# Mutational analysis of a nanobody designed against a LacI family regulator

Target, a LacI family transcriptional regulator from Burkholderiales (possibly a single domain): MSEMFNPPHPGETLREDVLPSLGLQVGEVADQLGVSRVTFSRVLNGRAGISPEMALRLEKWLGEERGGSAAAWLAQQAAYDLWQARKASKGRIARVKRLKTAVNGEGLALTM

Starting nanobody: QVQLVESGGGLVQAGGSLRLSCAASGFIPINEWRHWYRQAPGKEREWVAAIRWSGKKTHYADSVKGRFTISRDNAKNTVYLQMNSLKPEDTAVYYCNVALGAVPFSENGYWGQGTQVTVSA

Predicted complex (target, then binder):
Amino acid sequence: MSEMFNPPHPGETLREDVLPSLGLQVGEVADQLGVSRVTFSRVLNGRAGISPEMALRLEKWLGEERGGSAAAWLAQQAAYDLWQARKASKGRIARVKRLKTAVNGEGLALTM
Amino acid sequence: QVQLVESGGGLVQAGGSLRLSCAASGFIPINEWRHWYRQAPGKEREWVAAIRWSGKKTHYADSVKGRFTISRDNAKNTVYLQMNSLKPEDTAVYYCNVALGAVPFSENGYWGQGTQVTVSA
Repeated sequence: MSEMFNPPHPGETLREDVLPSLGLQVGEVADQLGVSRVTFSRVLNGRAGISPEMALRLEKWLGEERGGSAAAWLAQQAAYDLWQARKASKGRIARVKRLKTAVNGEGLALTM
Repeated sequence: QVQLVESGGGLVQAGGSLRLSCAASGFIPINEWRHWYRQAPGKEREWVAAIRWSGKKTHYADSVKGRFTISRDNAKNTVYLQMNSLKPEDTAVYYCNVALGAVPFSENGYWGQGTQVTVSA
């Protein structure tokens, strides 16, 4: 299965969708999240990733049913990071040797 | 619980157009994306397009960019895929997807049943 091309930093969702839909300023949101304005601004502008703690704060703040789970925020950050890493390290990864196997890889069949 | 229902598939000649719909029941969290995937016979499922639920930001696979447009109608809780300049290689079952929980852009989450699109030469 192929993946979404060039996924955006999840801070973009906060900056372009969440804050405008709520009509809140950055300082108000930072206060509600219990973080400094600088910390939150860096996430909004893609200068910092969504950490596990920030993901938990967002989940609590928005509610899982409206804003999504902490795991979903982290997954979006991971997708962004992976896409960026693929671009930046394409030549280096191409030099990784495929693990050789001495046995046919059809060892275990799942009977479910 | 989110349920997804696709419609609008069919048979069309090359160069023609189709509009697919994906109606959702239930609320989609703001940090989830709505996707279209497709699967041709004997091939792996391929990502086609995505739209952010609360905004209008869109993304497309290179193979469909400029020909397909993803959009949404909030009042109907529905996402659309307008497919123009269709080619025989666009023939596939088209799936709507919303990823919930821990696995992003993934085969996990809520899927529709799929709608068949067949493009004849």

The starting binder's framework lay along target Met1 to Phe5, CDR1 reached the target's Glu65–Gly67 loop, and CDR2 faced a helix bearing Glu12, Glu16 and Asp17. Residues are numbered sequentially along each chain, without an antibody scheme. All structures and binding effects are model predictions, not experimental findings. Each variant was built on, and compared with, the best design so far, the incumbent.

## Val30, Gly104, Phe106 and Val107

Valine was placed at Ile30, which contacted target Arg66, with glycine in place of Pro104, phenylalanine in place of Ser106 and valine in place of Glu107, three CDR3 residues without stable contacts. Predicted affinity declined sharply. No reliable pose emerged, leaving the cause unresolved.

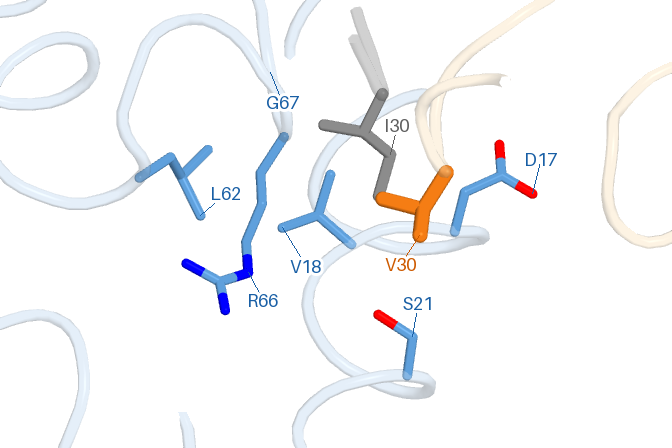
Valine in place of Ile30 near target Val18 and Arg66 (old side chain gray, new orange, target blue). Each close-up shows one of several predicted models, with close polar atoms joined by dashes; the discussion ignores those that don't recur across predictions.

## Thr28, Tyr29, Leu53 and His105

This variant had threonine in place of Ile28, tyrosine in place of Pro29, leucine in place of Trp53 and histidine in place of Phe105. Only Pro29 had reached the target, grazing Glu65 and Arg66. The mutations raised predicted binding, and all were carried forward. Thr28 hydrogen-bonded to the target's Glu65 backbone and Tyr29 lay against Arg66 and Gly67, while Leu53 and His105 made marginal contact. A firmer hold on the target loop may explain the gain.

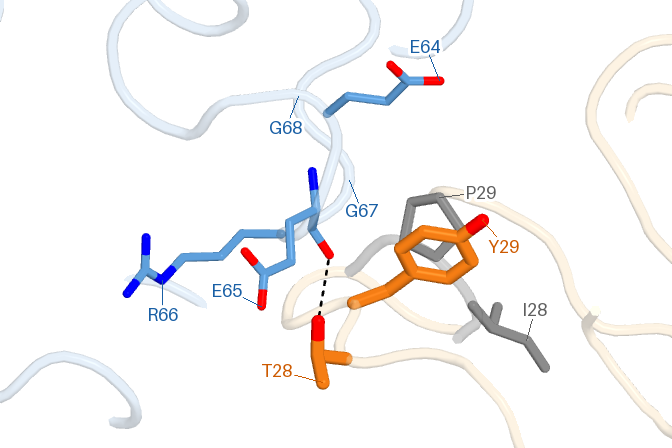
Tyrosine in place of Pro29 and threonine in place of Ile28, beside target Glu65–Gly67.

## Lys52, Val53, Val54 and Lys102

Lysine was introduced in place of both Arg52 and Ala102, and valine in place of both Leu53 and Ser54. Arg52 had formed salt bridges with the target's acidic helix, Leu53 grazed Asp17, Ser54 hydrogen-bonded to it, and Ala102 contacted Met4 and Pro8. Predicted binding was greatly weakened, with no dependable pose. Valine cannot replace serine's hydrogen bond, and lysine may fit poorly beside Met4 and Pro8.

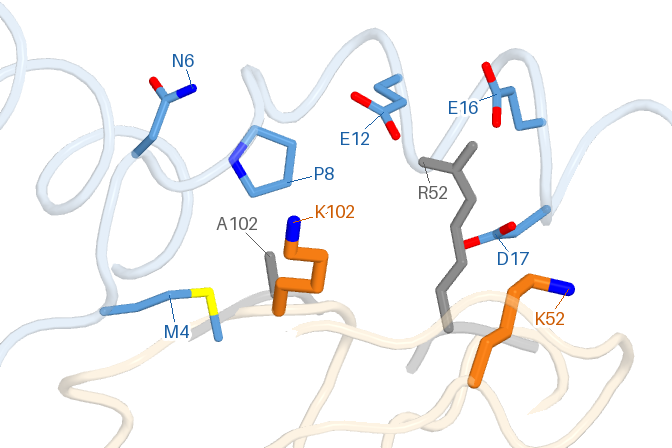
Lysine in place of Arg52 and Ala102, near target Asp17 and Pro8.

## Leu31, Arg57, Val100 and Val101

Leucine was tested in place of Asn31, which hydrogen-bonded to the target's Gly67 backbone, and arginine in place of Lys57, which paired with Glu12. Valine stood in place of both Leu100, against target Gly67 and Ala72, and Gly101, grazing Gln76. The modelled binder appeared to bind far less tightly. Its placement was uncertain, although losing the Asn31 amide plausibly contributed.

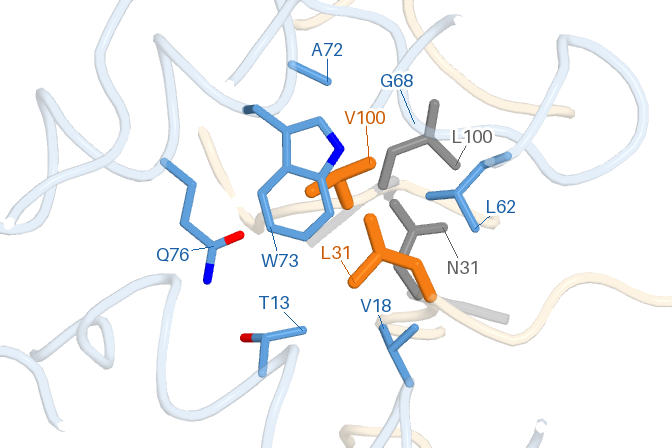
Leucine in place of Asn31 and valine in place of Leu100, near target Trp73.

## Arg28 and His101

Arginine in place of Thr28, which bonded to the target's Glu65 backbone, accompanied histidine in place of Gly101, at the edge of Gln76. The pair was predicted to be a setback. His101 gained contact with target Ala72, Trp73 and Gln76, but Arg28 lacked the hydrogen bond, and Tyr29 and Leu100 left Gly67. The looser grip on the loop probably outweighed the added packing.

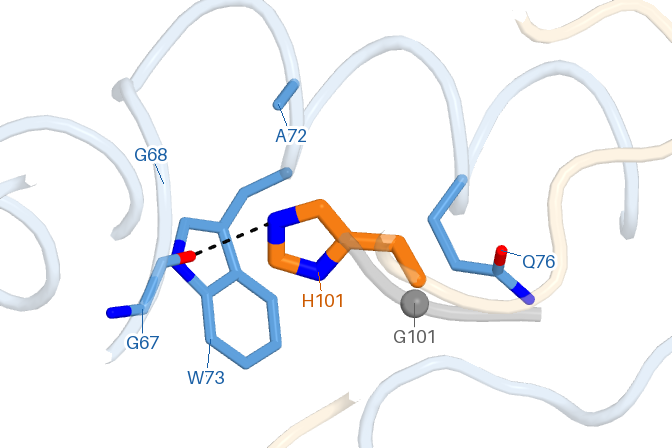
Histidine in place of Gly101, near target Ala72, Trp73 and Gln76.

## Asn29, Met50, Tyr52 and Met102

This variant carried asparagine in place of Tyr29 (against the target loop), tyrosine in place of Arg52 (bridging to the acidic helix), and methionine in place of Ala50 and Ala102 (both against target Met4). It was predicted to engage the target far less tightly than the incumbent. The pose shifted: Tyr52 hydrogen-bonded to target Glu12 and Met102 reached Val18, Leu62 and Trp73, while Thr28 and Ile30 lost their loop bonds. The added bulk may have displaced the binder.

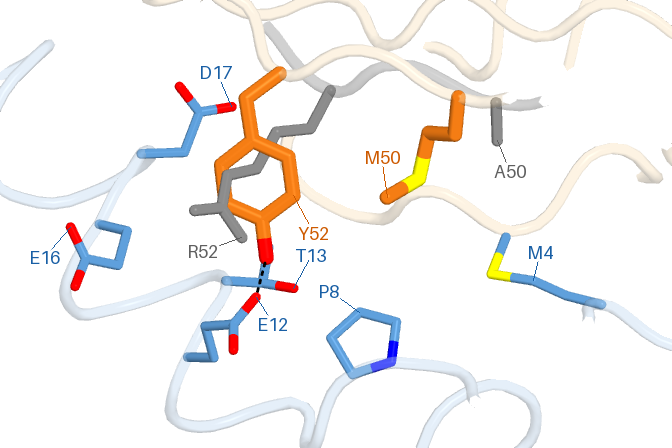
Tyrosine in place of Arg52 and methionine in place of Ala50, near target Glu12 and Met4.

## Arg31, Asp57, Ile100 and Met108

The mutations were arginine in place of Asn31, aspartate in place of Lys57, isoleucine in place of Leu100 and methionine in place of Asn108. The original residues had contacted target Gly67, Glu12, Gly67 and, faintly, Ala72, respectively. Computed affinity declined. Arg31 retained the Gly67 bond, but Ile100 lost target Ala72 and Gln76, and Asp57 turned the Glu12 salt bridge into a probable repulsion.

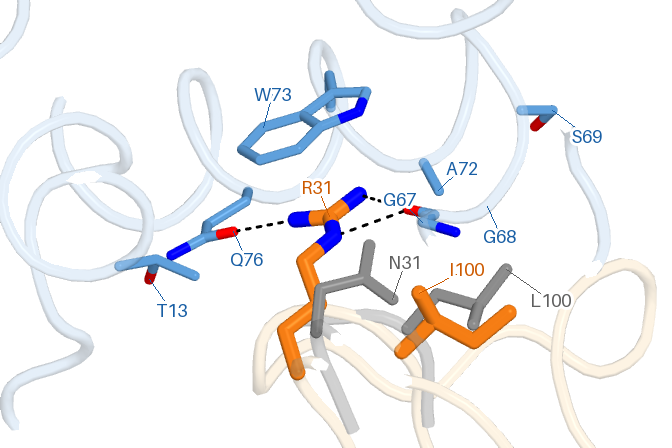
Arginine in place of Asn31 and isoleucine in place of Leu100, near target Gly67 and Gln76.

## Leu54 and Arg102

Leucine in place of Ser54, the partner of target Asp17, was combined with arginine in place of Ala102, beside Met4 and Pro8. These lowered predicted binding substantially and yielded no credible pose. A greasy group facing a carboxylate and a long cation at a nonpolar patch were both plausible causes.

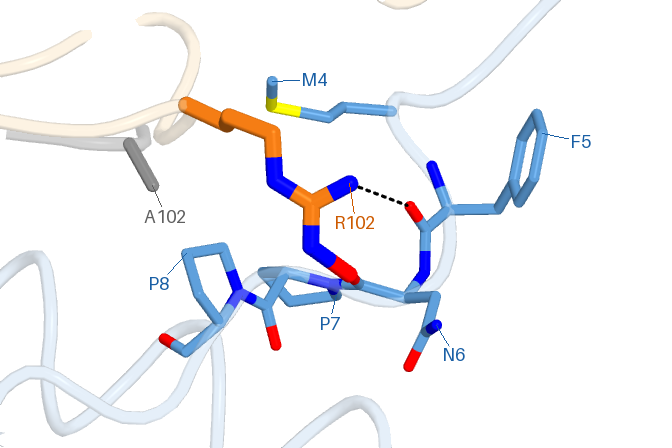
Arginine in place of Ala102, near target Met4 and Pro8.

## Leu29, Leu102, Phe103 and Gly105

Leucine was introduced in place of Tyr29 (against target Arg66 and Gly67) and Ala102 (against Met4 and Pro8), phenylalanine in place of Val103 (against Ala79), and glycine in place of His105 (grazing Ala75). Modelled binding was greatly weakened. Leu102 and Phe103 found contacts on the target's Ala75–Gln76 helix, but Leu29 scarcely reached the loop, and Thr28 and Asn31 lost their bonds. The aromatic ring may have steadied CDR1.

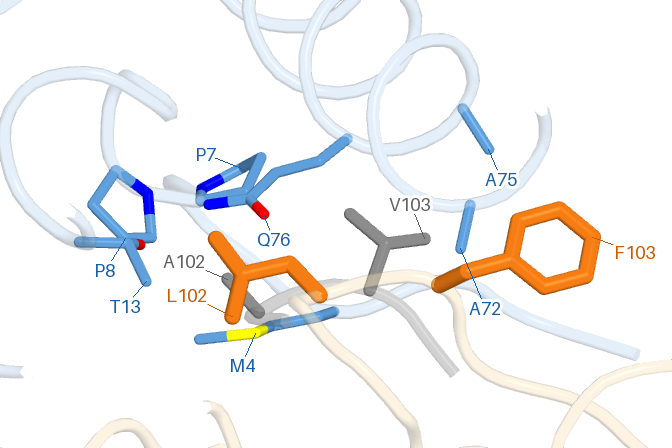
Leucine in place of Ala102 and phenylalanine in place of Val103, near target Pro8 and Ala75.

## Val30, Ala31, Asp50 and Phe100

This variant had valine in place of Ile30, alanine in place of Asn31 and phenylalanine in place of Leu100, all at the target loop, plus aspartate in place of Ala50, against Met4. It appeared, in the model, to bind less tightly. Val30 reached target Val18 and Ser21, and Phe100 reached Leu62 and Trp73. However, Ala31 lacked the Gly67 bond, and both Asp50 and Trp33 lost Met4, suggesting that charge suited this nonpolar patch poorly.

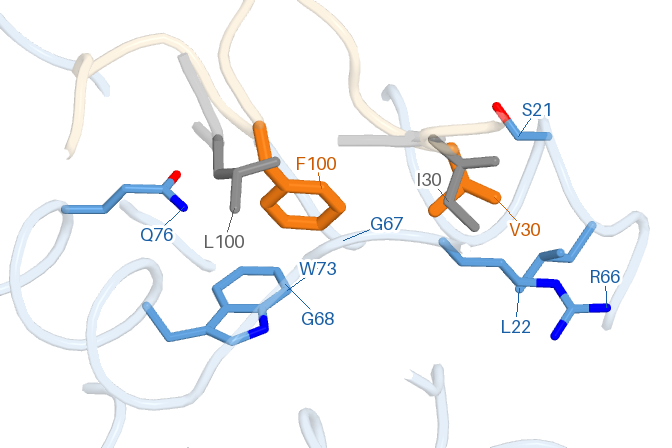
Valine in place of Ile30 and phenylalanine in place of Leu100, near target Ser21 and Trp73.

## Asn33, Ile35, Tyr57 and Ser102

Asparagine in place of Trp33, isoleucine in place of His35 and serine in place of Ala102 altered residues around target Met4; tyrosine in place of Lys57 altered the partner of Glu12. The combination was predicted to be a major setback. Tyr57 hydrogen-bonded to target Glu16, but Asn33 and Ser102 both lost Pro8, and Ile35 made no stable contact. Reduced nonpolar packing was a likely cause.

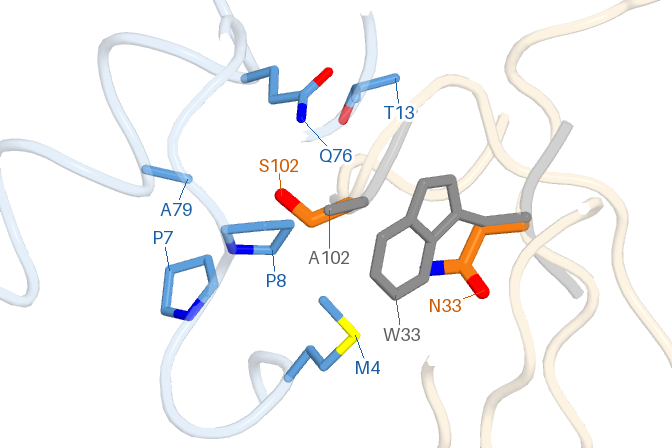
Serine in place of Ala102 and asparagine in place of Trp33, near target Met4 and Pro8.

## His29 and Ala103

Histidine stood in place of Tyr29, which covered target Arg66 and Gly67, and alanine in place of Val103, which contacted Ala79. This binder was predicted to engage the target less tightly than the incumbent. Both smaller side chains only brushed the surface, and Asn31 again lost Gly67, consistent with tyrosine supporting its neighbors.

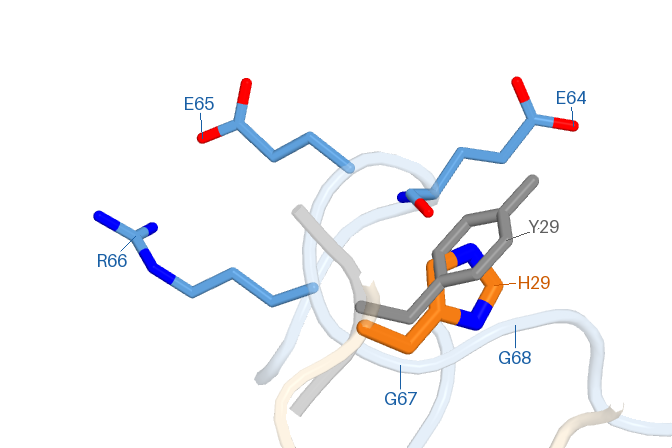
Histidine in place of Tyr29, beside target Arg66 and Gly67.

## Met31, His52, Ile54 and Tyr103

The mutations were methionine in place of Asn31, histidine in place of Arg52, isoleucine in place of Ser54 and tyrosine in place of Val103. These residues had contacted target Gly67, the acidic helix, Asp17 and Ala79, respectively. Predicted affinity fell steeply. No trustworthy pose emerged, possibly because several polar anchors were removed together.

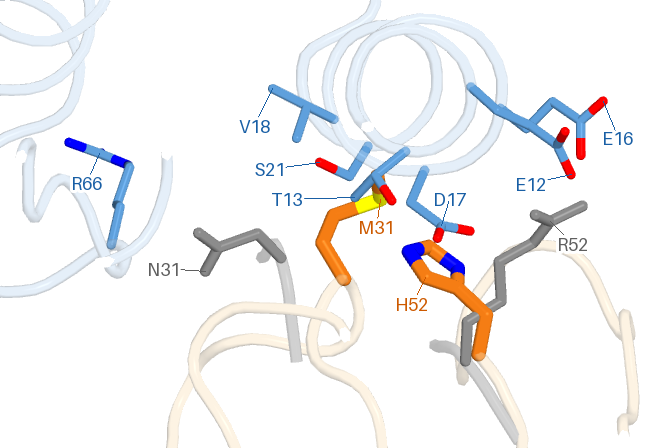
Methionine in place of Asn31 and histidine in place of Arg52, laid onto the incumbent's pose near target Asp17 and Arg66.

## Tyr33 and Leu106

Tyrosine in place of Trp33, against target Met4 and Pro8, accompanied leucine in place of Ser106, which lacked stable contacts. The pair raised predicted binding and was carried forward. Tyr33 preserved the aromatic packing, Leu106 made no consistent contact, and Lys57 gained a salt bridge with target Glu16. The contacts did not clearly explain the gain.

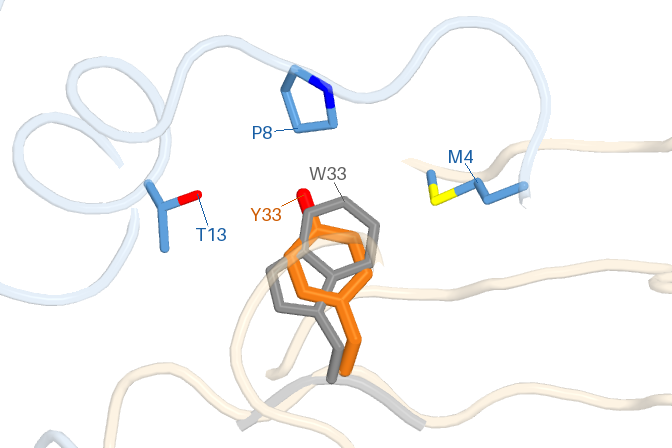
Tyrosine in place of Trp33, near target Met4 and Pro8.

## Val30 and Ser52

Valine was introduced in place of Ile30, then against target Val18, Leu22 and Arg66, and serine in place of Arg52, which bridged to Glu12, Glu16 and Asp17. Predicted binding improved, and this variant became the incumbent. Val30 exchanged target Leu22 for Ser21 and Leu62. Ser52 only skimmed Asp17, but Leu53 and Lys56 settled against the helix. The arginine's salt bridges were thus dispensable here, and smaller residues may have allowed a closer fit.

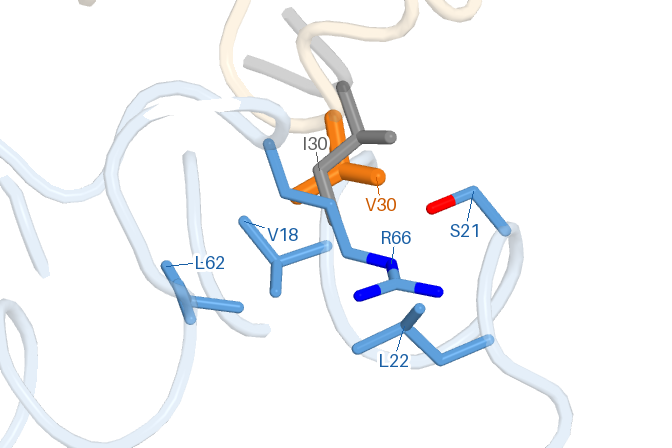
Valine in place of Ile30, among target Val18, Ser21, Leu62 and Arg66.

## Arg30 and Gly52

Arginine stood in place of Val30, nestled against target Val18 and Leu62, and glycine in place of Ser52, at the fringe of Asp17. The modelled binder appeared to bind far less tightly and had no reliable pose. Arginine was probably too long and charged for a largely nonpolar site bordered by target Arg66.

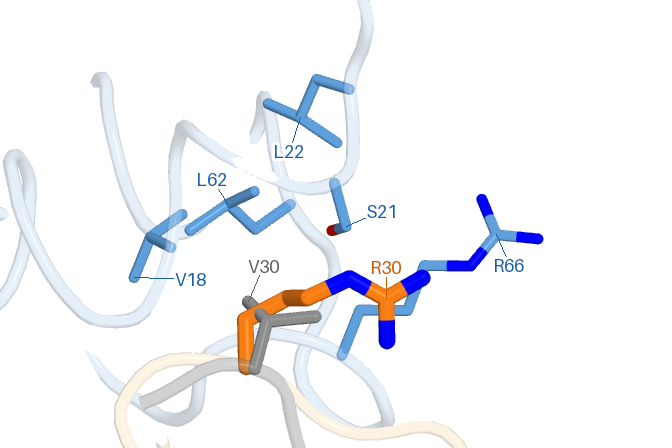
Arginine in place of Val30, near target Val18, Leu62 and Arg66.

## Asp31, Arg33, Ile54 and Gly106

This variant had aspartate in place of Asn31, arginine in place of Tyr33, isoleucine in place of Ser54 and glycine in place of Leu106. The original residues had contacted target Gly67, Met4, Asp17 and, by then, Met1, respectively. The set was predicted to be a large setback. Arg33 formed salt bridges with target Glu12 and Asp17, but all four of those earlier contacts disappeared, and the new charge pairs apparently could not compensate.

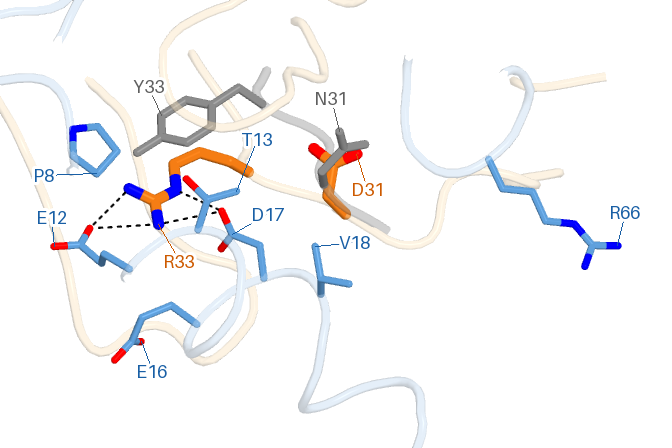
Arginine in place of Tyr33 and aspartate in place of Asn31, near target Glu12 and Asp17.

## The final design and the target's preferences

The best design carried Thr28, Tyr29, Val30, Tyr33, Ser52, Leu53, His105 and Leu106. It had a confidently modelled interface and was predicted to bind far better than the starting nanobody.

Final sequence: QVQLVESGGGLVQAGGSLRLSCAASGFTYVNEYRHWYRQAPGKEREWVAAISLSGKKTHYADSVKGRFTISRDNAKNTVYLQMNSLKPEDTAVYYCNVALGAVPHLENGYWGQGTQVTVSA

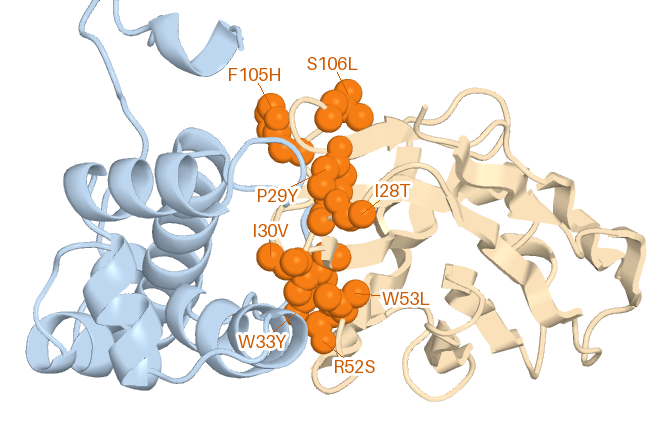
The final complex, with the target pale blue, the binder pale orange and mutated side chains as orange spheres.

Because mutations always came in groups, preferences at single positions remain inferences. At the target's Glu65–Gly67 loop, the predictions favored hydrogen bonds from Thr28 and Asn31, tyrosine at 29 and a compact hydrophobic residue at 30. At target Met4 and Pro8, they favored an aromatic ring at 33 and alanine at 102, alongside the unchanged framework contacts of Tyr37, Trp47 and Trp111 with the target's N-terminus. At the acidic helix, they favored the Ser54 hydroxyl and the Lys57 charge, while serine sufficed at 52.

The predictions argued against bulk at 102, charge beside target Met4 or in the Val30 site, hydrophobic residues at 54, acid at 57, and new contacts gained at the expense of CDR1's hold on the target loop.